# Designing a minibinder against shikimate kinase

The target is a shikimate kinase from the Bacillaceae, an enzyme that phosphorylates shikimate on the route to aromatic amino acids.

Target sequence: MRTIFLIGFMGCGKTTVGRLLAEELGLGFIDTDLEIENKAQKSISRIFLEEGEKRFRELETSLINEIAGKEMVVATGGGAILKEMNRQTMKKTGMVIFLEASEEEIAKRLANDETRPLLAGDKQKEIKERLAARLPLYHAASHTQIPVDGKAPETIVKEIAGWLKQA

Starting binder, 78 residues: MKPKDYTKEQLLEEIKELYEKNGVMDNPDIQAYYNDLDKKDRKELVKILEALIEASEYSIEYFLDFVLEQAEEFRKKQ

Structure prediction before any mutation:
């Protein structure tokens, strides 16, 4: 089985779905943001502040290239699809699944996120504008999209596994 | 104009505009953090604004996480 890349906007459930999918398939799991932080020994926010975006993008591309072709499930950072080289690597070497959440679903999931109570407030306009701007890139980078609205993570995992059997 | 070309007052206004544009200024902890930014020197504010712009251009997730991390660090020191 080739590398399985999960892409999608924040709140779509990449990490939760990715861990469950990896368990279902008997594969390893990596979250690229967490791996970058572990390798750099600092948070991504600290990398941006101290070393700049270009350094973060270098680390992200290097990690994607390292992972490409390995049998594992990979949850990607939300901006990984911005760089065409990353889109090309993922699409050539793996199977790329876009977890598609509506702006309303993203807003609901963020509002219900007990780990981020500091984000209380109406984010729907910002989410709508950013999602609309990114949607063409998600489509261009992916082999398929799986709608996530109103679905439990286990249901999404079963849909992905079903698609993988047909692909 | 780049952040390094701004006065301290311009840097604070740009940070405020970014927070408002991305819908985070209504949060009381973020407001408290923002109001304390006038205690930082200009060079610190340049770094903060540059990081905010870059994070925002990269993804809303990274912008939100940056702002949350800063506000949480500030809150813990109170």
């Amino acid at each position: 089985m080739r590398t399985i890349f999960l892409i999608g906007f924040m709140g779509c459930g990449k990490t939760t779905v990715g861990r469950l999918l990896a368990e279902e398939l008997g594969l390893g799991f990596i979250d690229t943001d967490l791996e970058i932080e572990n390798k750099a020994q600092k948070s991504i926010s600290r990398i941006f502040l101290e070393e700049g975006e270009k350094r973060f993008r270098e680390l992200e591309t290097s990690l994607i290239n390292e992972i490409a072709g390995k049998e594992m499930v990979v949850a990607t950072g939300g901006g990984a699809i911005l760089k065409e080289m990353n889109r090309q690597t993922m699409k050539k070497t793996g199977m790329v699944i876009f977890l598609e959440a509506s702006e309303e679903e993203i807003a609901k999931r963020l509002a219900n996120d007990e780990t981020r109570p500091l984000l209380a407030g109406d984010k729907q306009k910002e989410i709508k504008e950013r999602l609309a701007a990114r949607l063409p890139l998600y489509h261009a980078a992916s082999h398929t999209q799986i709608p996530v609205d109103g679905k439990a993570p286990e249901t999404i995992v079963k849909e992905i596994a079903g698609w993988l059997k047909q692909a | 104009m780049k952040p390094k070309d701004y006065t301290k007052e311009q840097l604070l206004e740009e940070i405020k505009e970014l927070y408002e544009k991305n819908g985070v200024m209504d949060n009381p902890d973020i407001q408290a953090y923002y109001n304390d930014l006038d205690k930082k020197d200009r060079k610190e504010l340049v770094k903060i604004l540059e990081a905010l712009i870059e994070a925002s251009e990269y993804s809303i997730e990274y912008f939100l996480d940056f702002v949350l991390e800063q506000a949480e660090e500030f809150r813990k020191k109170q």

The site on the target includes a helical face bearing Ser45, Arg46, Phe48 and Leu49, loops carrying Met10, Arg116 and Leu118, and a helix presenting Arg130 and Arg134. The binder meets it mainly through helices 3 and 4.

All structures and binding outcomes here are computed predictions rather than measurements. Each variant is made from, and compared with, the incumbent, the best design so far.

## E69H

Glu69, in binder helix 4, hydrogen-bonds to target Ser43 and Ser45. Histidine here gives a much poorer predicted binder. The complex cannot be modelled reliably, but a rigid ring may fit badly against the serines.

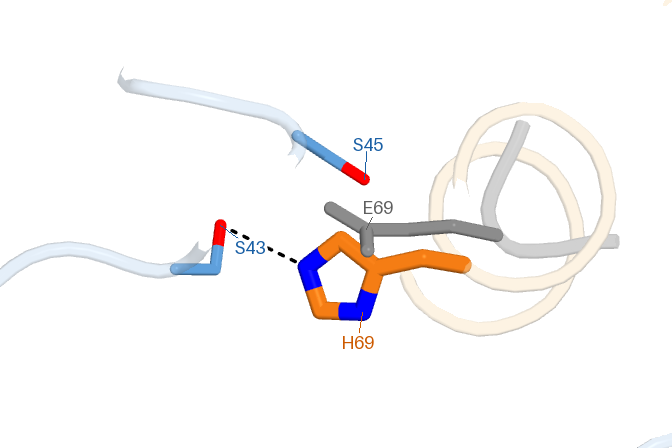
E69H beside target Ser43 and Ser45, with the old side chain gray, the new one orange and target residues blue. In every panel, a dashed line is a polar contact in that particular model; the text goes by what most predictions agree on, which may be fewer bonds.

## E61H

Binder Glu61, in the same helix, packs against target Met10. The change is expected to reduce affinity sharply, and no dependable binding arrangement emerges. Ring bulk or the loss of negative charge near target Arg116 could be responsible.

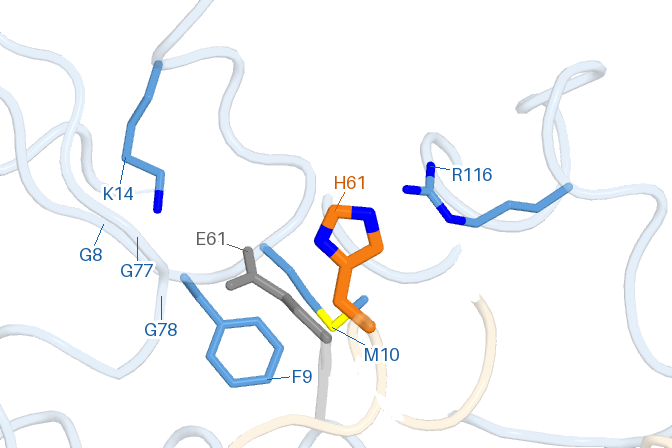
E61H with target residues including Met10, Lys14 and Arg116.

## A55Y

In binder helix 3, Ala55 rests against target Phe48. The tyrosine variant is a far poorer predicted binder, and its position on the target is uncertain. A gap that fits a methyl group probably cannot hold an aromatic ring.

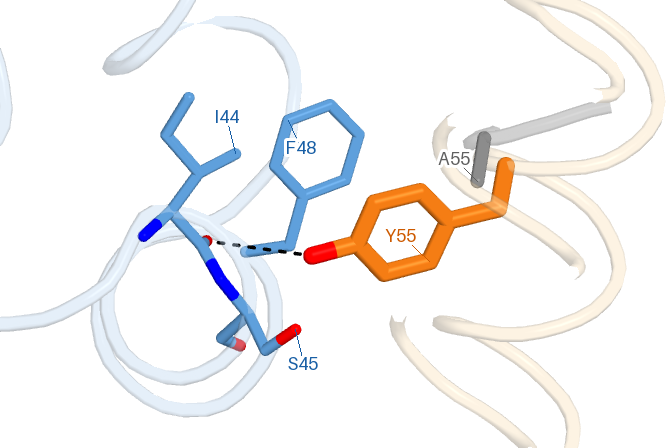
A55Y near target Ile44, Ser45 and Phe48.

## Q70F

Gln70, in binder helix 4, has no consistent contact with the target. Phenylalanine is expected to enhance affinity greatly, and this variant becomes the incumbent. The ring lies against target Ser45, Arg46 and Leu49, where a nonpolar side chain plausibly shields the leucine and the arginine's aliphatic stem from water.

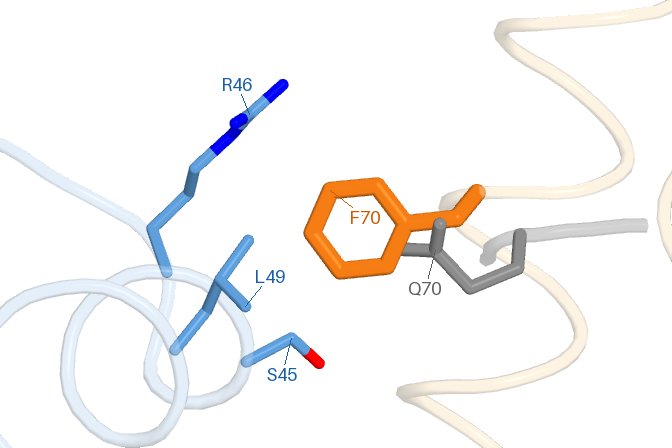
Q70F with target Ser45, Arg46 and Leu49.

## E54P

Binder Glu54, in helix 3, packs against target Phe48 and Glu53 and hydrogen-bonds to the Glu53 backbone, although the two negative charges lie close together. With proline, the design is a poorer predicted binder.

Pro54 keeps only the packing on Glu53. Binder Asn22 gains a hydrogen bond to target Arg130, but binder Ser56 and Glu57 lose bonds to Arg130 and Arg134, respectively. Proline lacks a backbone NH and may distort the helix, outweighing any relief of repulsion.

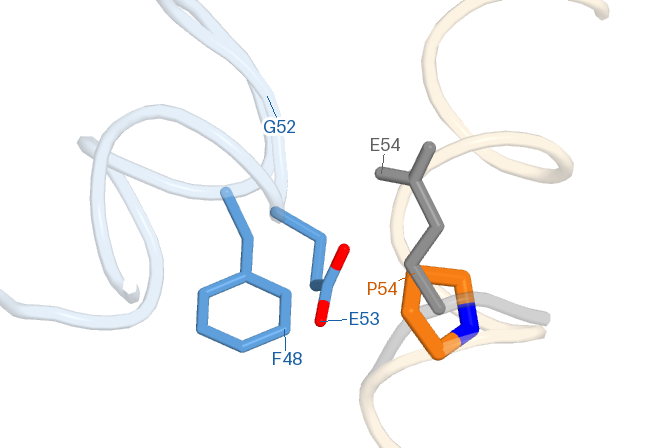
E54P beside target Phe48, Gly52 and Glu53.

## I60L

Ile60, in binder helix 4, sits against target Met10 and Arg130. Its isomer leucine makes a better predicted binder and is carried forward. The partners stay the same, while binder Phe66 loses a backbone hydrogen bond to target Ser45. The contacts do not explain the gain; leucine branches farther from the backbone, which may suit both the helix and this surface.

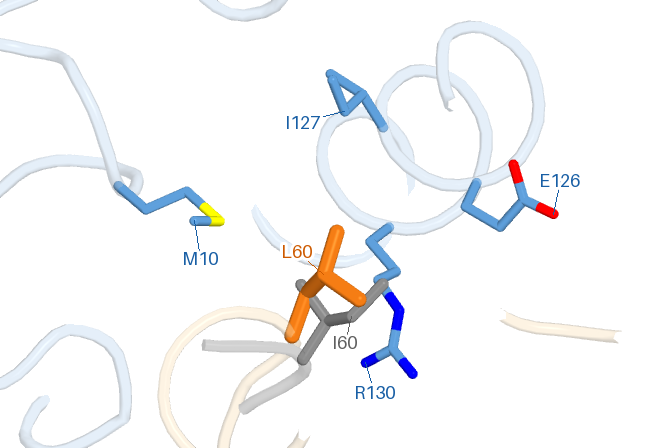
I60L among target Met10, Glu126, Ile127 and Arg130.

## A55T

Threonine adds a methyl and a hydroxyl to binder Ala55, which touches target Phe48. This change is expected to enhance affinity, and it joins Q70F and I60L in the incumbent.

Thr55 still meets Phe48, and binder Phe66 regains its bond to target Ser45. Binder Tyr58 leaves Phe48, and binder Gly23 loses a backbone bond to target Lys123. The modest extra volume may fill the space beside the ring more snugly.

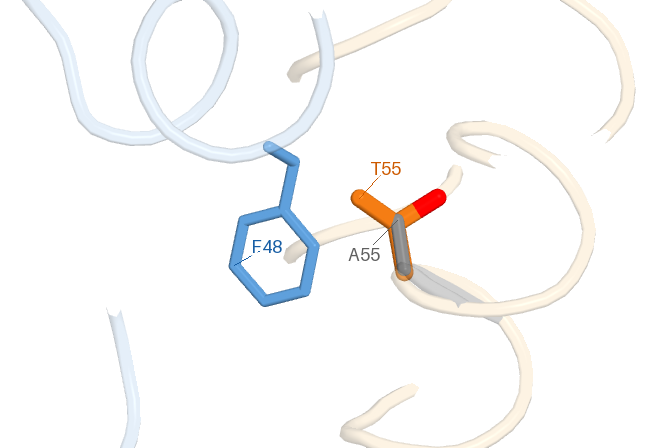
A55T against target Phe48.

## T55N

Asparagine replaces binder Thr55 at the same contact with target Phe48. The result is a much poorer predicted binder.

Asn55 keeps that contact, but binder Tyr58 returns to Phe48, losing its packing on target Glu60 and its bond to the Ala80 backbone. Binder Phe66 also loses its bond to Ser45. A polar amide probably suits the aromatic surface less well than the methyl of alanine or threonine.

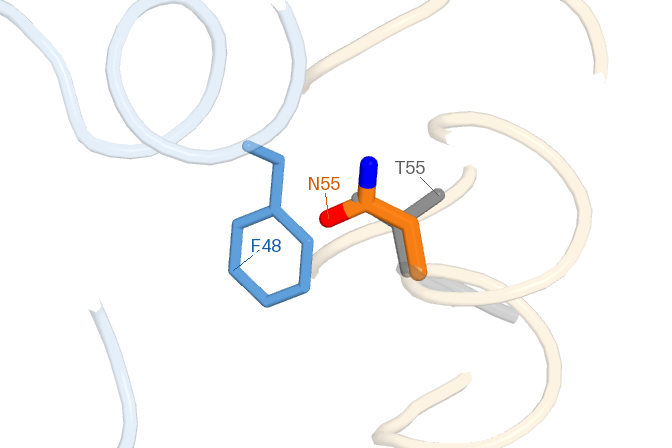
T55N against target Phe48.

## Y58N

Tyr58, in binder helix 3, packs against target Phe56, Arg57, Glu60 and Gly79. It hydrogen-bonds to Glu60 and the backbones of Gly79 and Ala80, and its own backbone bonds to Arg134. Asparagine is expected to reduce affinity.

Asn58 keeps the Arg134 bond, touches target Phe48 and hydrogen-bonds to Glu53 and Arg57, while binder Leu64 loses contact with target Lys123. A wholly polar side chain may compensate poorly for the pocket left vacant.

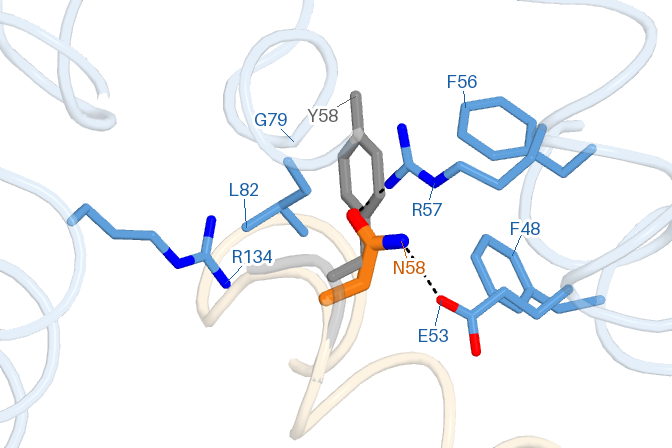
Y58N with target residues including Phe48, Glu53, Arg57, Gly79 and Arg134.

## Y58T

Threonine now replaces binder Tyr58, with its packing and hydrogen bonds around target Glu60 and Gly79. Predicted binding is essentially unchanged, and the incumbent keeps tyrosine.

Thr58 packs on target Phe48, hydrogen-bonds to Arg57 and retains the Arg134 backbone bond. Binder Ser59 gains contact with target Gly78, and binder Gly23 bonds to Lys123. The ring thus appears dispensable, perhaps because threonine offers Phe48 a methyl group that asparagine lacks.

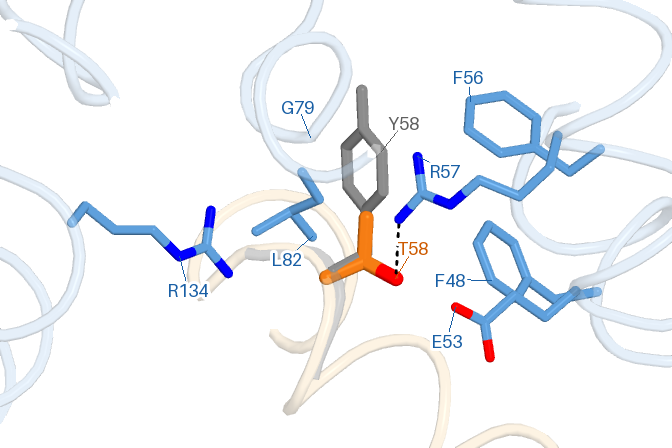
Y58T with target residues including Phe48, Phe56, Arg57, Gly79 and Arg134.

## E72R

Glu72, in binder helix 4, makes no lasting target contact. Reversing its charge leaves expected affinity about the same, and the change is not kept. Arg72 hydrogen-bonds to the backbone of target Thr115, but such a peripheral bond probably gains little over bonding to water.

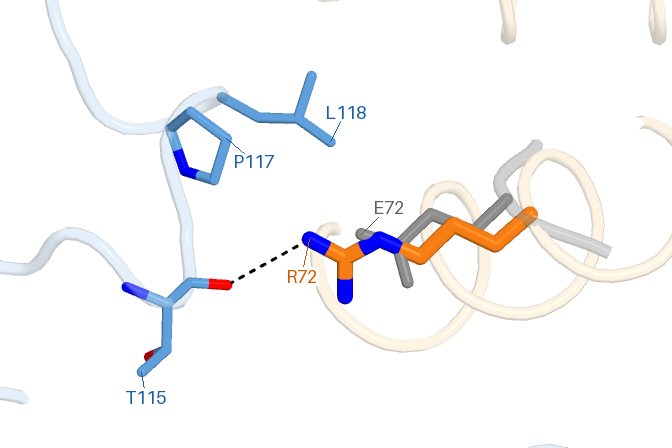
E72R near target Thr115, Pro117 and Leu118.

## L60V

Binder Leu60 lies against target Met10 and Arg130. Shortening it to valine yields a poorer predicted binder. Val60 touches both residues, while binder Leu64 loses target Lys123 and binder Tyr58 gains Phe48. Valine and isoleucine both branch next to the backbone and both trail leucine, suggesting that shape matters as well as hydrophobicity.

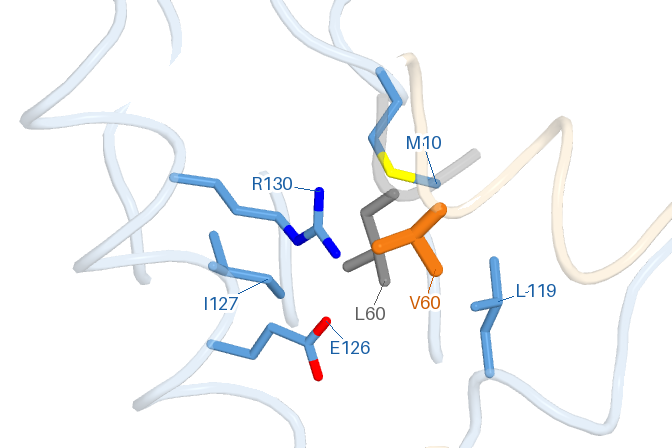
L60V among target Met10, Leu119, Glu126, Ile127 and Arg130.

## A51L

Ala51, in binder helix 3, nestles against target Phe48 and Leu49. Leucine is expected to reduce affinity substantially.

Leu51 keeps both partners, binder Phe66 gains packing on target Ile44 and Phe48, and binder Gly23 bonds to Lys123. However, binder Glu54, Tyr58 and Phe66 lose hydrogen bonds to target Glu53, Ala80 and Ser45, respectively. The larger side chain probably wedges the helices out of position.

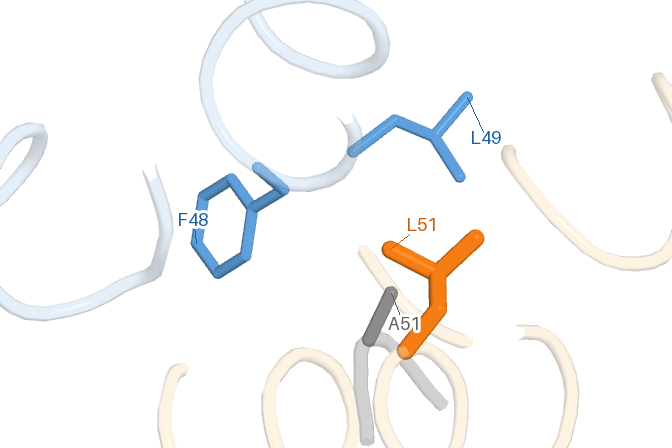
A51L beside target Phe48 and Leu49.

## F70M

Binder Phe70 covers target Ser45, Arg46 and Leu49. The methionine variant is a comparable predicted binder, so phenylalanine stays. Met70 only grazes Arg46 and Leu49; binder Tyr58 gains target Phe48, and binder Phe66 loses its Ser45 bond. Nonpolar character may matter more here than close aromatic packing, though the contacts leave this unresolved.

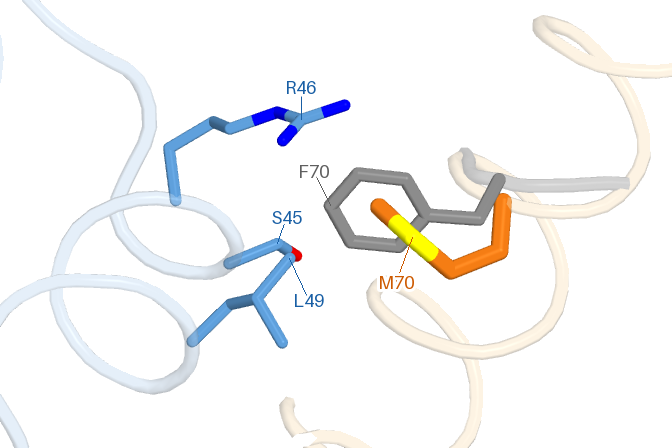
F70M with target Ser45, Arg46 and Leu49.

## E69N

Binder Glu69, hydrogen-bonded to target Ser43 and Ser45, becomes a shorter, neutral asparagine. Expected affinity hardly moves, and glutamate is retained. Asn69 bonds to Ser45 alone, while binder Gly23 gains its Lys123 bond and binder Phe66 loses its Ser45 bond. The charge seems unnecessary, which points to shape as the problem with histidine, although that change was made in an earlier design.

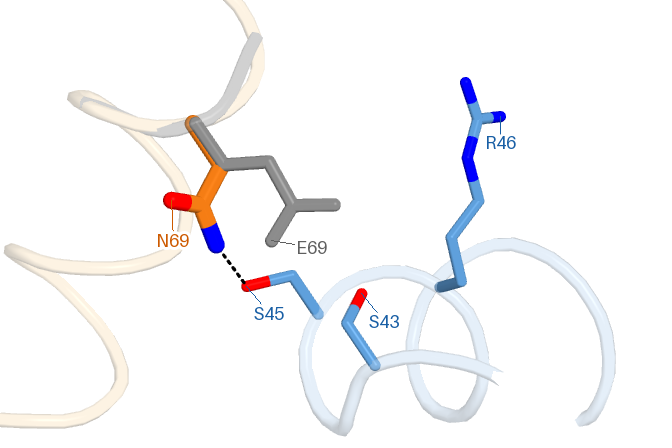
E69N near target Ser43, Ser45 and Arg46.

## Y62R

Tyr62, in binder helix 4, hydrogen-bonds to target Asp33 and packs against Asp33, Ile44, Phe48 and Phe56. Arginine gives neither a better nor a poorer predicted binder, and the incumbent stands.

Arg62 keeps only the Ile44 packing and lies near the like charge of target Arg116. Binder Tyr58 gains Phe48, while binder Leu64 loses Lys123. The contacts do not explain this tolerance.

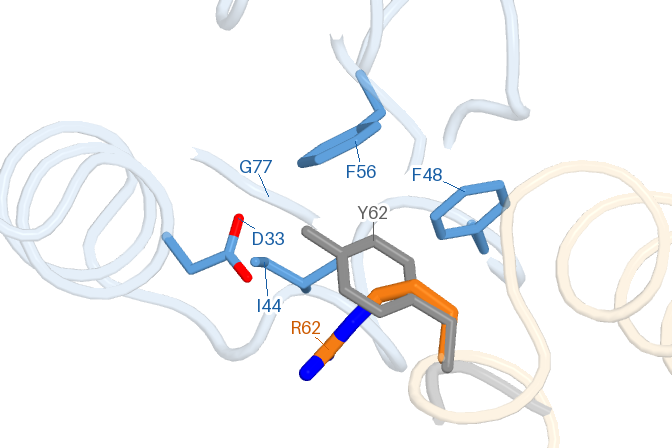
Y62R with target Asp33, Ile44, Phe48, Phe56 and Gly77.

## The resulting design

The best design is A55T/I60L/Q70F, a far better predicted binder than the start, with a confidently modelled interface.

Final sequence: MKPKDYTKEQLLEEIKELYEKNGVMDNPDIQAYYNDLDKKDRKELVKILEALIETSEYSLEYFLDFVLEFAEEFRKKQ

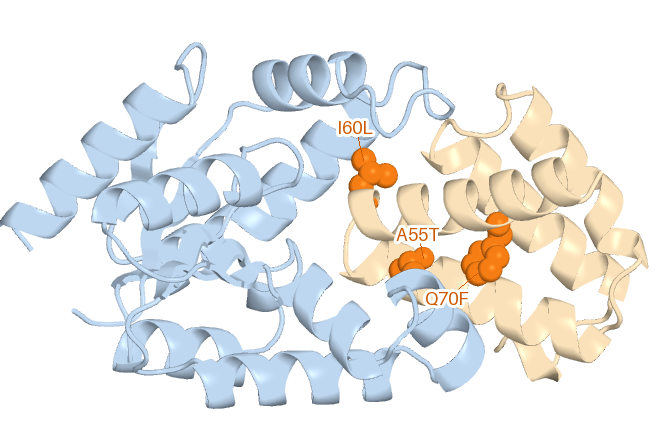
The whole final complex, with the target pale blue, the binder pale orange and the changed side chains as orange spheres.

## What this target wants from a binder

The predictions favor nonpolar side chains sized to the surface around target Phe48 and Leu49. At binder position 70 they favor phenylalanine, the largest gain, with methionine comparable. Space appears tighter in helix 3, where they favor alanine over leucine at 51 and threonine at 55, ahead of alanine and far ahead of tyrosine or asparagine. Against target Met10 and Arg130, they favor leucine at binder position 60 over isoleucine or valine.

Around these contacts, the predictions favor keeping binder Glu54 rather than proline, and Glu61, which forms a salt bridge with target Arg116 in the final model, rather than histidine. Facing the target serines, position 69 accepts glutamate or asparagine, while histidine is disfavored. Position 58 accepts tyrosine or threonine, with asparagine poorer, and arginine is tolerated at 62 and 72. Binder Asp65 and Glu73 form salt bridges with target Arg116 and Arg46, but their importance is untested.

Overall, the predictions favor covering the hydrophobic patches without crowding them, and they disfavor bulk or a polar amide in the tight space beside Phe48.